The target is dynein light chain from Hexamita inflata.

Target sequence: MTQADVKELYERIPKHIGVAGFIIFTDEGVKIESSFQDEETFKYRKEILQFALTSRAAIQDIDPNNELHYLRVRSDRREYICIPRDKYFIIVITLPDKIQELKKMGVEKKDK

Starting minibinder: GLTEEDIEDILEGVNEAFQIVFEDIYEALEEEADEGEEEEIEEIRELMEAFLAELMANLEPRLREILEAQ

Co-folded model of the target and the binder:
Amino acid sequence: MTQADVKELYERIPKHIGVAGFIIFTDEGVKIESSFQDEETFKYRKEILQFALTSRAAIQDIDPNNELHYLRVRSDRREYICIPRDKYFIIVITLPDKIQELKKMGVEKKDK
Amino acid sequence: GLTEEDIEDILEGVNEAFQIVFEDIYEALEEEADEGEEEEIEEIRELMEAFLAELMANLEPRLREILEAQ
């Protein structure tokens, strides 16, 4: 796979379907893989991973027989979906405005 | 460190995460296109599934490189 193919896979194609990117962290915050530049990955580690860890603990504190399945935080411009795994967190970031554009593009393509 | 089981778990988690995202996209598209737009929705669905398949195929060898470097 060429460098251009990797960039297409991680950046251009996801944005067409409303995905800004993804990141995989360990519970300690070590990056396993990220589609973002290092500066942005660090920001998501600092902010989103900590929120996800706290949320997992809260769910288990409320009901010890329950486990966090996933966490969804929706803002105007971004949505953050965090999936806890045994030792890792999978974070996918979406673009709600772009998803609305997919609905619009689908109608426009049919007209053309 | 990263183990073979960890790689499988990570790949399962990535698949699950994107399926949740895809469900949001499908729901939004179905609400808009109830009449006569089923082919366009299926094309977008195919694009999303192809993207995920390619992503996981690229991700697995990257994870194995990390495992082998240990």

All structures and binding effects described here are computed predictions, and none has been measured.

The first variant puts serine in place of the binder's Ala28 and glutamine in place of its Glu40. Predicted binding is essentially unchanged. Serine, in helix 1, rests against target Lys103 as alanine does, while glutamine, in helix 2, lets go of target Lys110, a contact that seems dispensable. The starting sequence remains the working design.

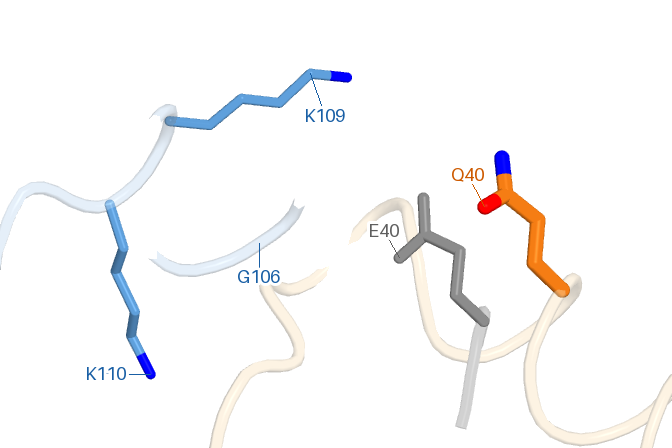
Glutamine (orange) replaces binder Glu40 (gray) near target Gly106, Lys109 and Lys110 (blue). Each close-up shows one of several predicted models, with close polar atoms joined by dashes; the text goes by what most predictions agree on, which may be fewer bonds.

Serine in place of Gly1, with tyrosine in place of Phe18, is predicted to leave binding about the same. The serine, at the binder's tip, adds a backbone hydrogen bond with target Lys87. In helix 1, tyrosine keeps phenylalanine's contacts with target Val19 and Val92 but loses target Phe22. Another aromatic ring appears tolerable here, though neither replacement is kept.

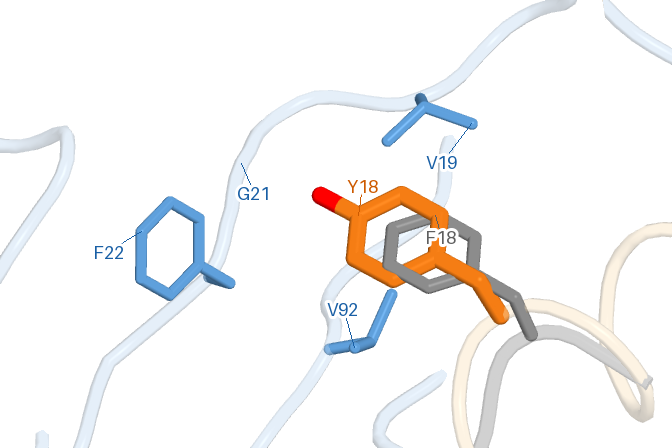
Tyrosine replaces binder Phe18 beside target Val19, Phe22 and Val92.

Alanine in place of both Val14 and Leu59 is predicted to weaken binding greatly. Binder Val14 lies against target Ile90, which alanine only grazes, and binder Leu59 meets target Ile24 and Glu33, which alanine no longer reaches. Each helix thus loses a hold on the target's strands, probably leaving nonpolar surface poorly covered. The cost cannot be divided between the two replacements.

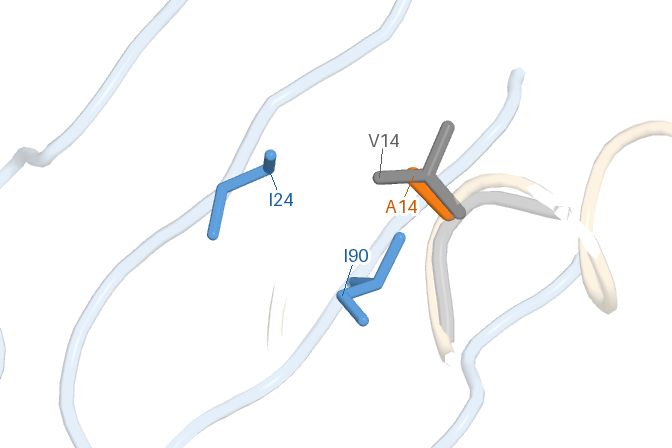
Alanine replaces binder Val14 opposite target Ile24 and Ile90.

With methionine in place of Glu16 and alanine again in place of Leu59, binding is predicted to weaken. Methionine stays against target His69 and Ile83, but gives up glutamate's hydrogen bond to His69 and its salt bridge with target Arg85. Binder position 59 again loses its contacts. Both variants carrying Ala59 fare poorly, which suggests that the leucine matters, although neither tests it alone.

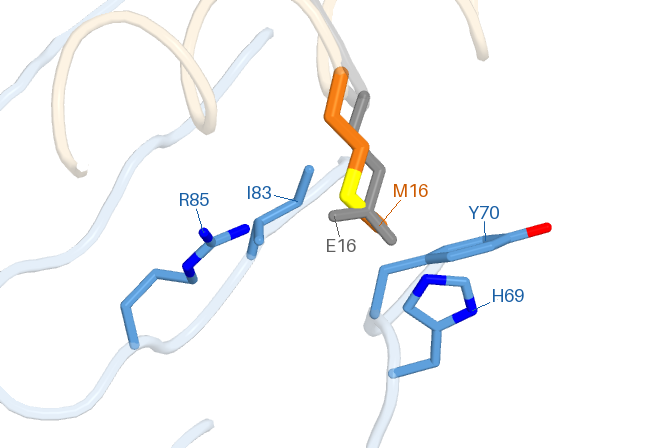
Methionine replaces binder Glu16 among target His69, Ile83 and Arg85.

Isoleucine in place of Phe18, together with tyrosine in place of Ala28, weakens predicted binding. Where phenylalanine spans target Val19, Phe22 and Val92, isoleucine reaches only Val92. The tyrosine meets target Ile99 instead of Lys103. A shorter, branched side chain at position 18 may cover the hydrophobic patch less well than a ring, but the added bulk at position 28 could also contribute.

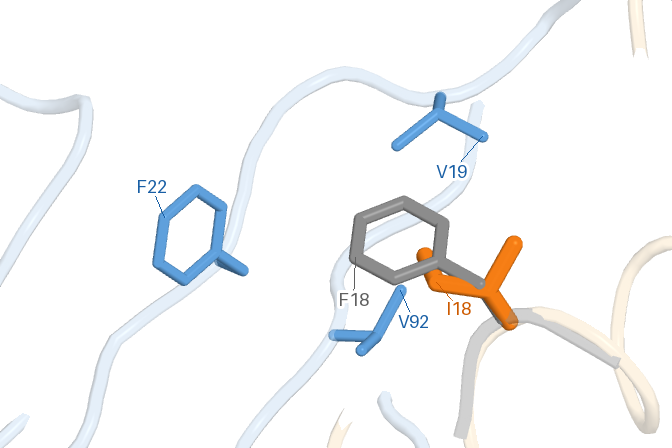
Isoleucine replaces binder Phe18 near target Val19, Phe22 and Val92.

Glutamine in place of both Glu37 and Glu40 has no appreciable effect on predicted binding. Both new side chains in helix 2 settle against target Gly106, whereas Glu40 touches target Lys110 and Glu37 has no lasting partner. These two negative charges seem to add little despite the nearby lysines, and the working design stands.

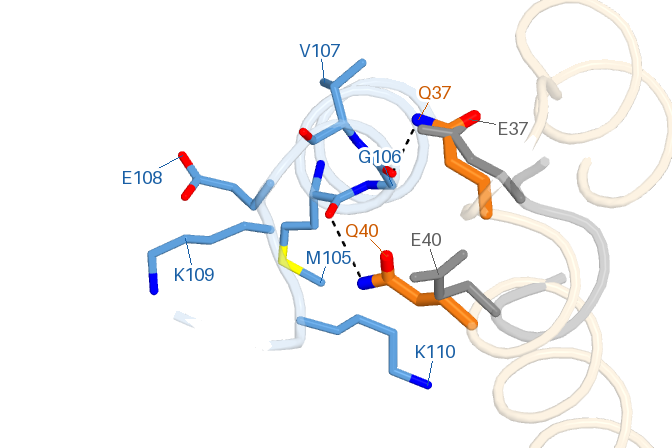
Glutamines replace binder Glu37 and Glu40 alongside target Gly106, Lys109 and Lys110.

The next variant has leucine in place of Met48 and alanine in place of Leu55, a pairing predicted to weaken binding. Leucine preserves methionine's contact with target Ile17. Farther along helix 2, however, Leu55 fits against the rings of target Tyr10 and Phe22, and alanine merely brushes Tyr10. That lost hydrophobic packing is the likelier cause.

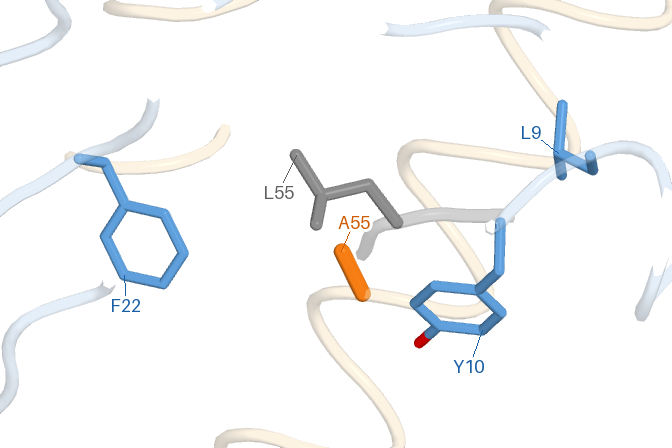
Alanine replaces binder Leu55 facing target Leu9, Tyr10 and Phe22.

Predicted binding holds steady with aspartate in place of Gly36 and serine in place of Asn58. Binder position 36 has no stable contact with the target in either form. Asn58 touches target Met1 and Leu9, and the shorter serine retains only Met1, apparently at little cost. Neither replacement is carried forward.

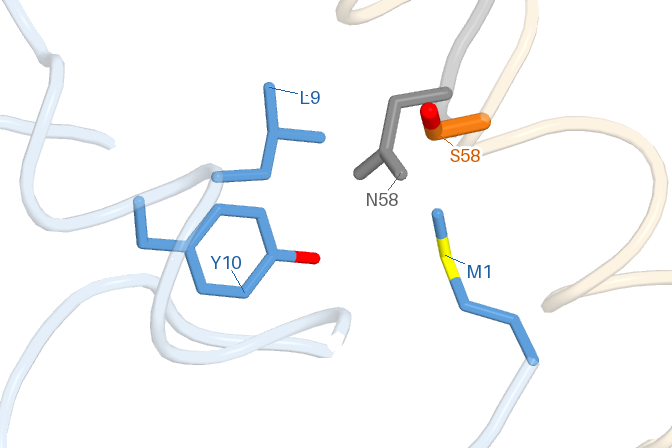
Serine replaces binder Asn58 close to target Met1, Leu9 and Tyr10.

Leucine in place of Glu32 and tyrosine in place of Arg62 are predicted to make little difference to binding. Binder position 32 shifts from target Lys103 to Gly106. In helix 2, tyrosine lies against target Glu33 where arginine forms a salt bridge. Either this ion pair is worth little, as is common near solvent, or new contacts compensate. The working design is retained.

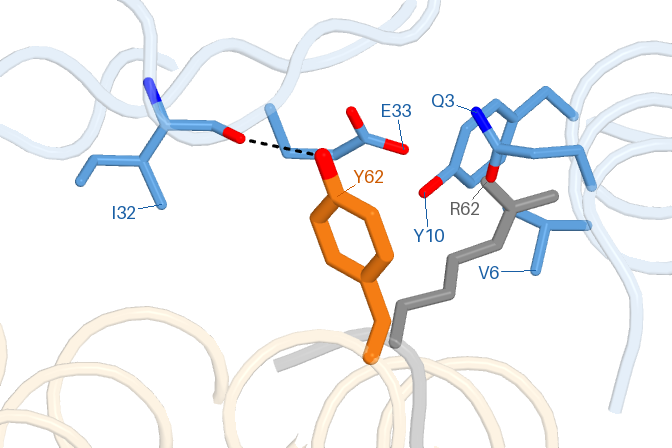
Tyrosine replaces binder Arg62 near target Val6, Ile32 and Glu33.

A variant with tryptophan in place of Glu12 and aspartate in place of Glu37 is expected to bind about as well as the working design. The large ring scarcely meets target Arg85, with which Glu12 forms a salt bridge, and the aspartate only skims target Gly106 and Lys109. A new salt bridge between binder Glu40 and target Lys109 may offset the loss. The variant is set aside.

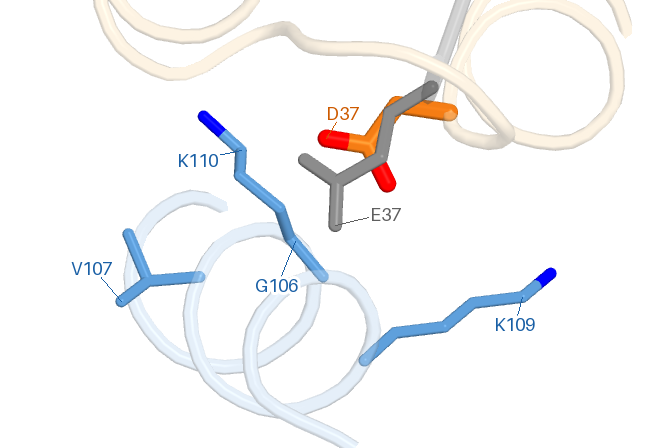
Aspartate replaces binder Glu37 by target Gly106 and Lys109.

Leucine in place of Asp9, with alanine in place of Pro61, is predicted to strengthen binding. Asp9, in helix 1, makes a salt bridge with target Arg85 and hydrogen bonds to target Arg85 and Asp86. Leucine simply lies against Arg85, whose long side chain offers some nonpolar surface. Position 61 has no lasting target contact before or after, but removing a proline may stabilize helix 2. Elsewhere, binder Glu31 gains a salt bridge with target Lys103, and binder Glu12 loses its bridge to Arg85. Either replacement could be responsible, and both enter the working design.

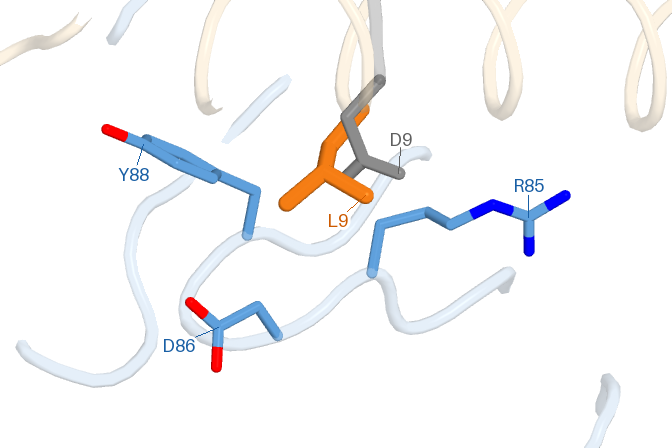
Leucine replaces binder Asp9 next to target Arg85, Asp86 and Tyr88.

On this new background, serine in place of Asp6 and alanine in place of Asn58 leave predicted binding much as it is. Serine keeps the hydrogen bond and packing with target Tyr88 while removing a negative charge close to target Asp86. Alanine, like serine before it at position 58, touches target Met1 but not target Leu9. Both sites seem to accept small residues, but neither replacement is adopted.

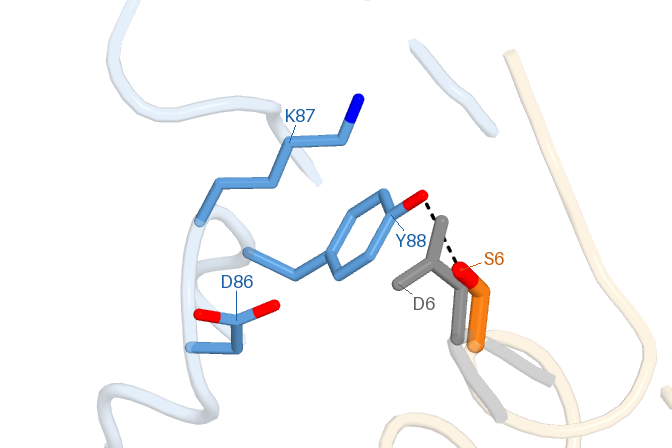
Serine replaces binder Asp6 beside target Asp86, Lys87 and Tyr88.

Combining tyrosine in place of Phe18 with glutamate in place of Asp24 is predicted to weaken binding. Tyrosine keeps target Val92 and trades target Phe22 for Val19. Glutamate preserves the salt bridge to target Arg72 and adds one to Arg74, while remaining near the like charge of target Glu79. The earlier tolerance of Tyr18 casts some suspicion on Glu24, but the background differs, and the glutamate's own contacts do not explain the decline.

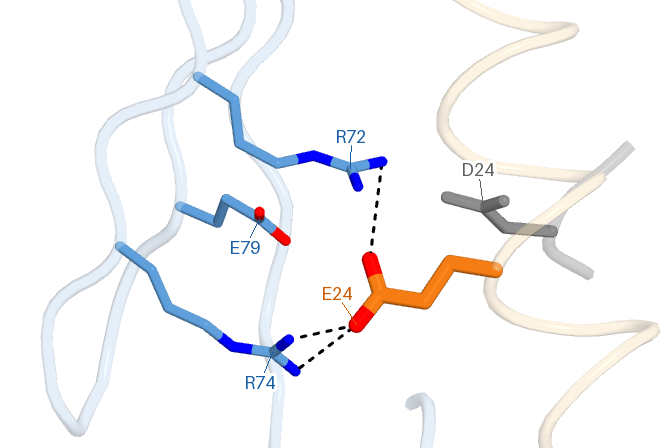
Glutamate replaces binder Asp24 among target Arg72, Arg74 and Glu79.

Isoleucine in place of the binder's Leu9 and valine in place of its Phe51 together weaken predicted binding. Isoleucine maintains contact with target Arg85 and adds Asp86. In helix 2, the phenylalanine ring covers target Leu9, Ile13 and Pro14, whereas valine meets target Ile13 and Ile17. Losing the ring's reach is a plausible cause, although salt bridges to target Arg12 and Lys103 also disappear.

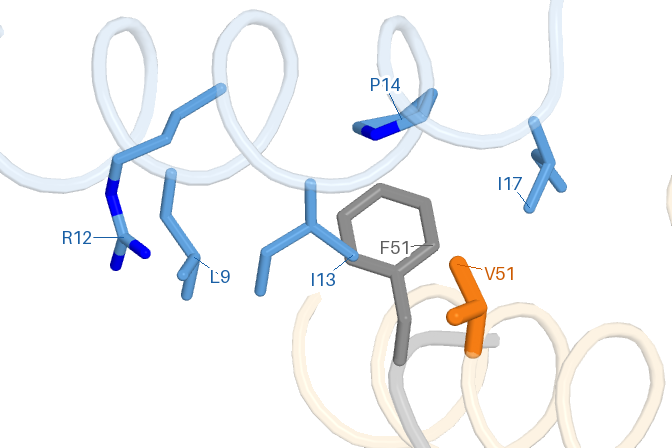
Valine replaces binder Phe51 opposite target Leu9, Ile13, Pro14 and Ile17.

With serine in place of Gly1 and alanine in place of Val21, binding is predicted to strengthen. Serine, like glycine, hardly reaches target Lys87. Val21, in helix 1, presses on target Val92 and Thr94, while alanine only lightly touches these and target Ile81, and the neighboring binder Phe22 gains contact with target Val19. The smaller residue may let the helix seat more comfortably. Ser1 brings no evident gain in its earlier pairing, which points to Ala21 without proving the case. Both join the working design.

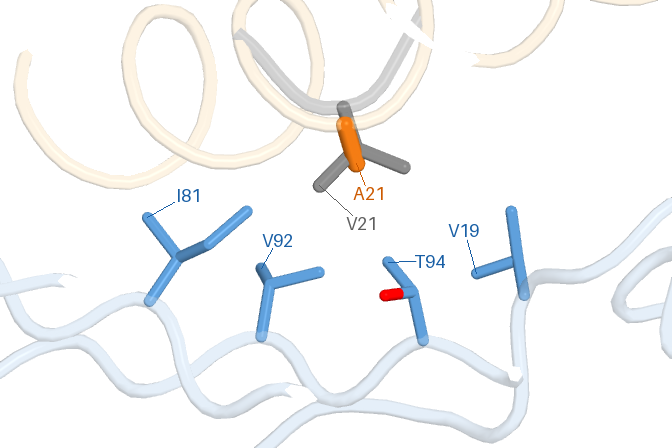
Alanine replaces binder Val21 near target Val19, Ile81, Val92 and Thr94.

Glutamate in place of Ala28, with valine in place of Ile41, is predicted to weaken binding. Glutamate keeps alanine's contact with target Lys103, forms a salt bridge to it and reaches target Ile99. Position 41 has no steady target partner either way. Meanwhile binder Ile25 parts from target Ile17, and binder Glu32 from target Gly106. The larger residue may displace its neighbors, or valine may loosen the binder's own packing. Neither is kept.

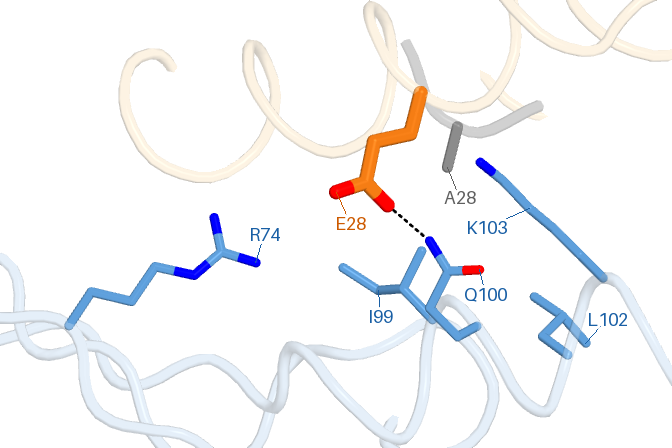
Glutamate replaces binder Ala28 alongside target Ile99 and Lys103.

The best design overall carries Ser1, Leu9, Ala21 and Ala61, and is predicted to bind far more strongly than the starting minibinder.

Final sequence: SLTEEDIELILEGVNEAFQIAFEDIYEALEEEADEGEEEEIEEIRELMEAFLAELMANLEARLREILEAQ

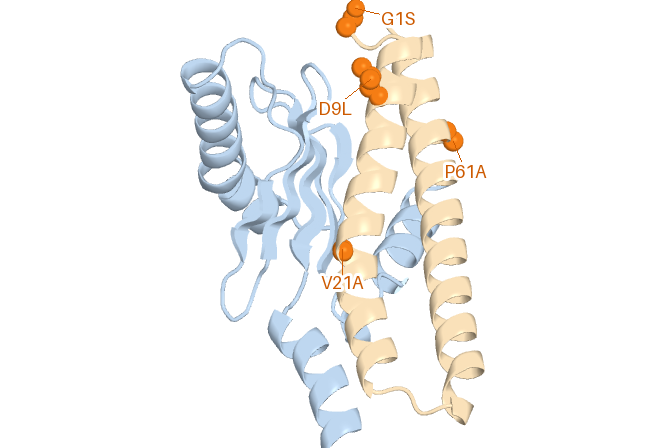
The final complex shows the target in pale blue and the binder in pale orange, with side chains that differ from the start as orange spheres.

For this target, the predictions favor two helices that cover its hydrophobic strands and the adjoining helix and loop. Aliphatic side chains at binder positions 14 and 59 cover target Ile90 and Ile24, and leucine at 55 meets target Tyr10 and Phe22. Aromatic rings suit position 18, over target Phe22 and Val92, and position 51, over target Leu9, Ile13 and Pro14. Variants that shrink these residues are predicted to bind more weakly, although each carries a second replacement. Position 21, by contrast, appears to prefer a small side chain, and leucine at 9 is favored together with alanine instead of proline at 61.

Among the polar contacts, the predictions support keeping binder Glu16 beside target Arg85 and binder Asp24 beside target Arg72, while binder positions 6, 12, 32, 37, 40, 58 and 62 tolerate the changes tried. They argue against bulky residues at position 28, and against assuming that an extra salt bridge will help when packing is lost elsewhere.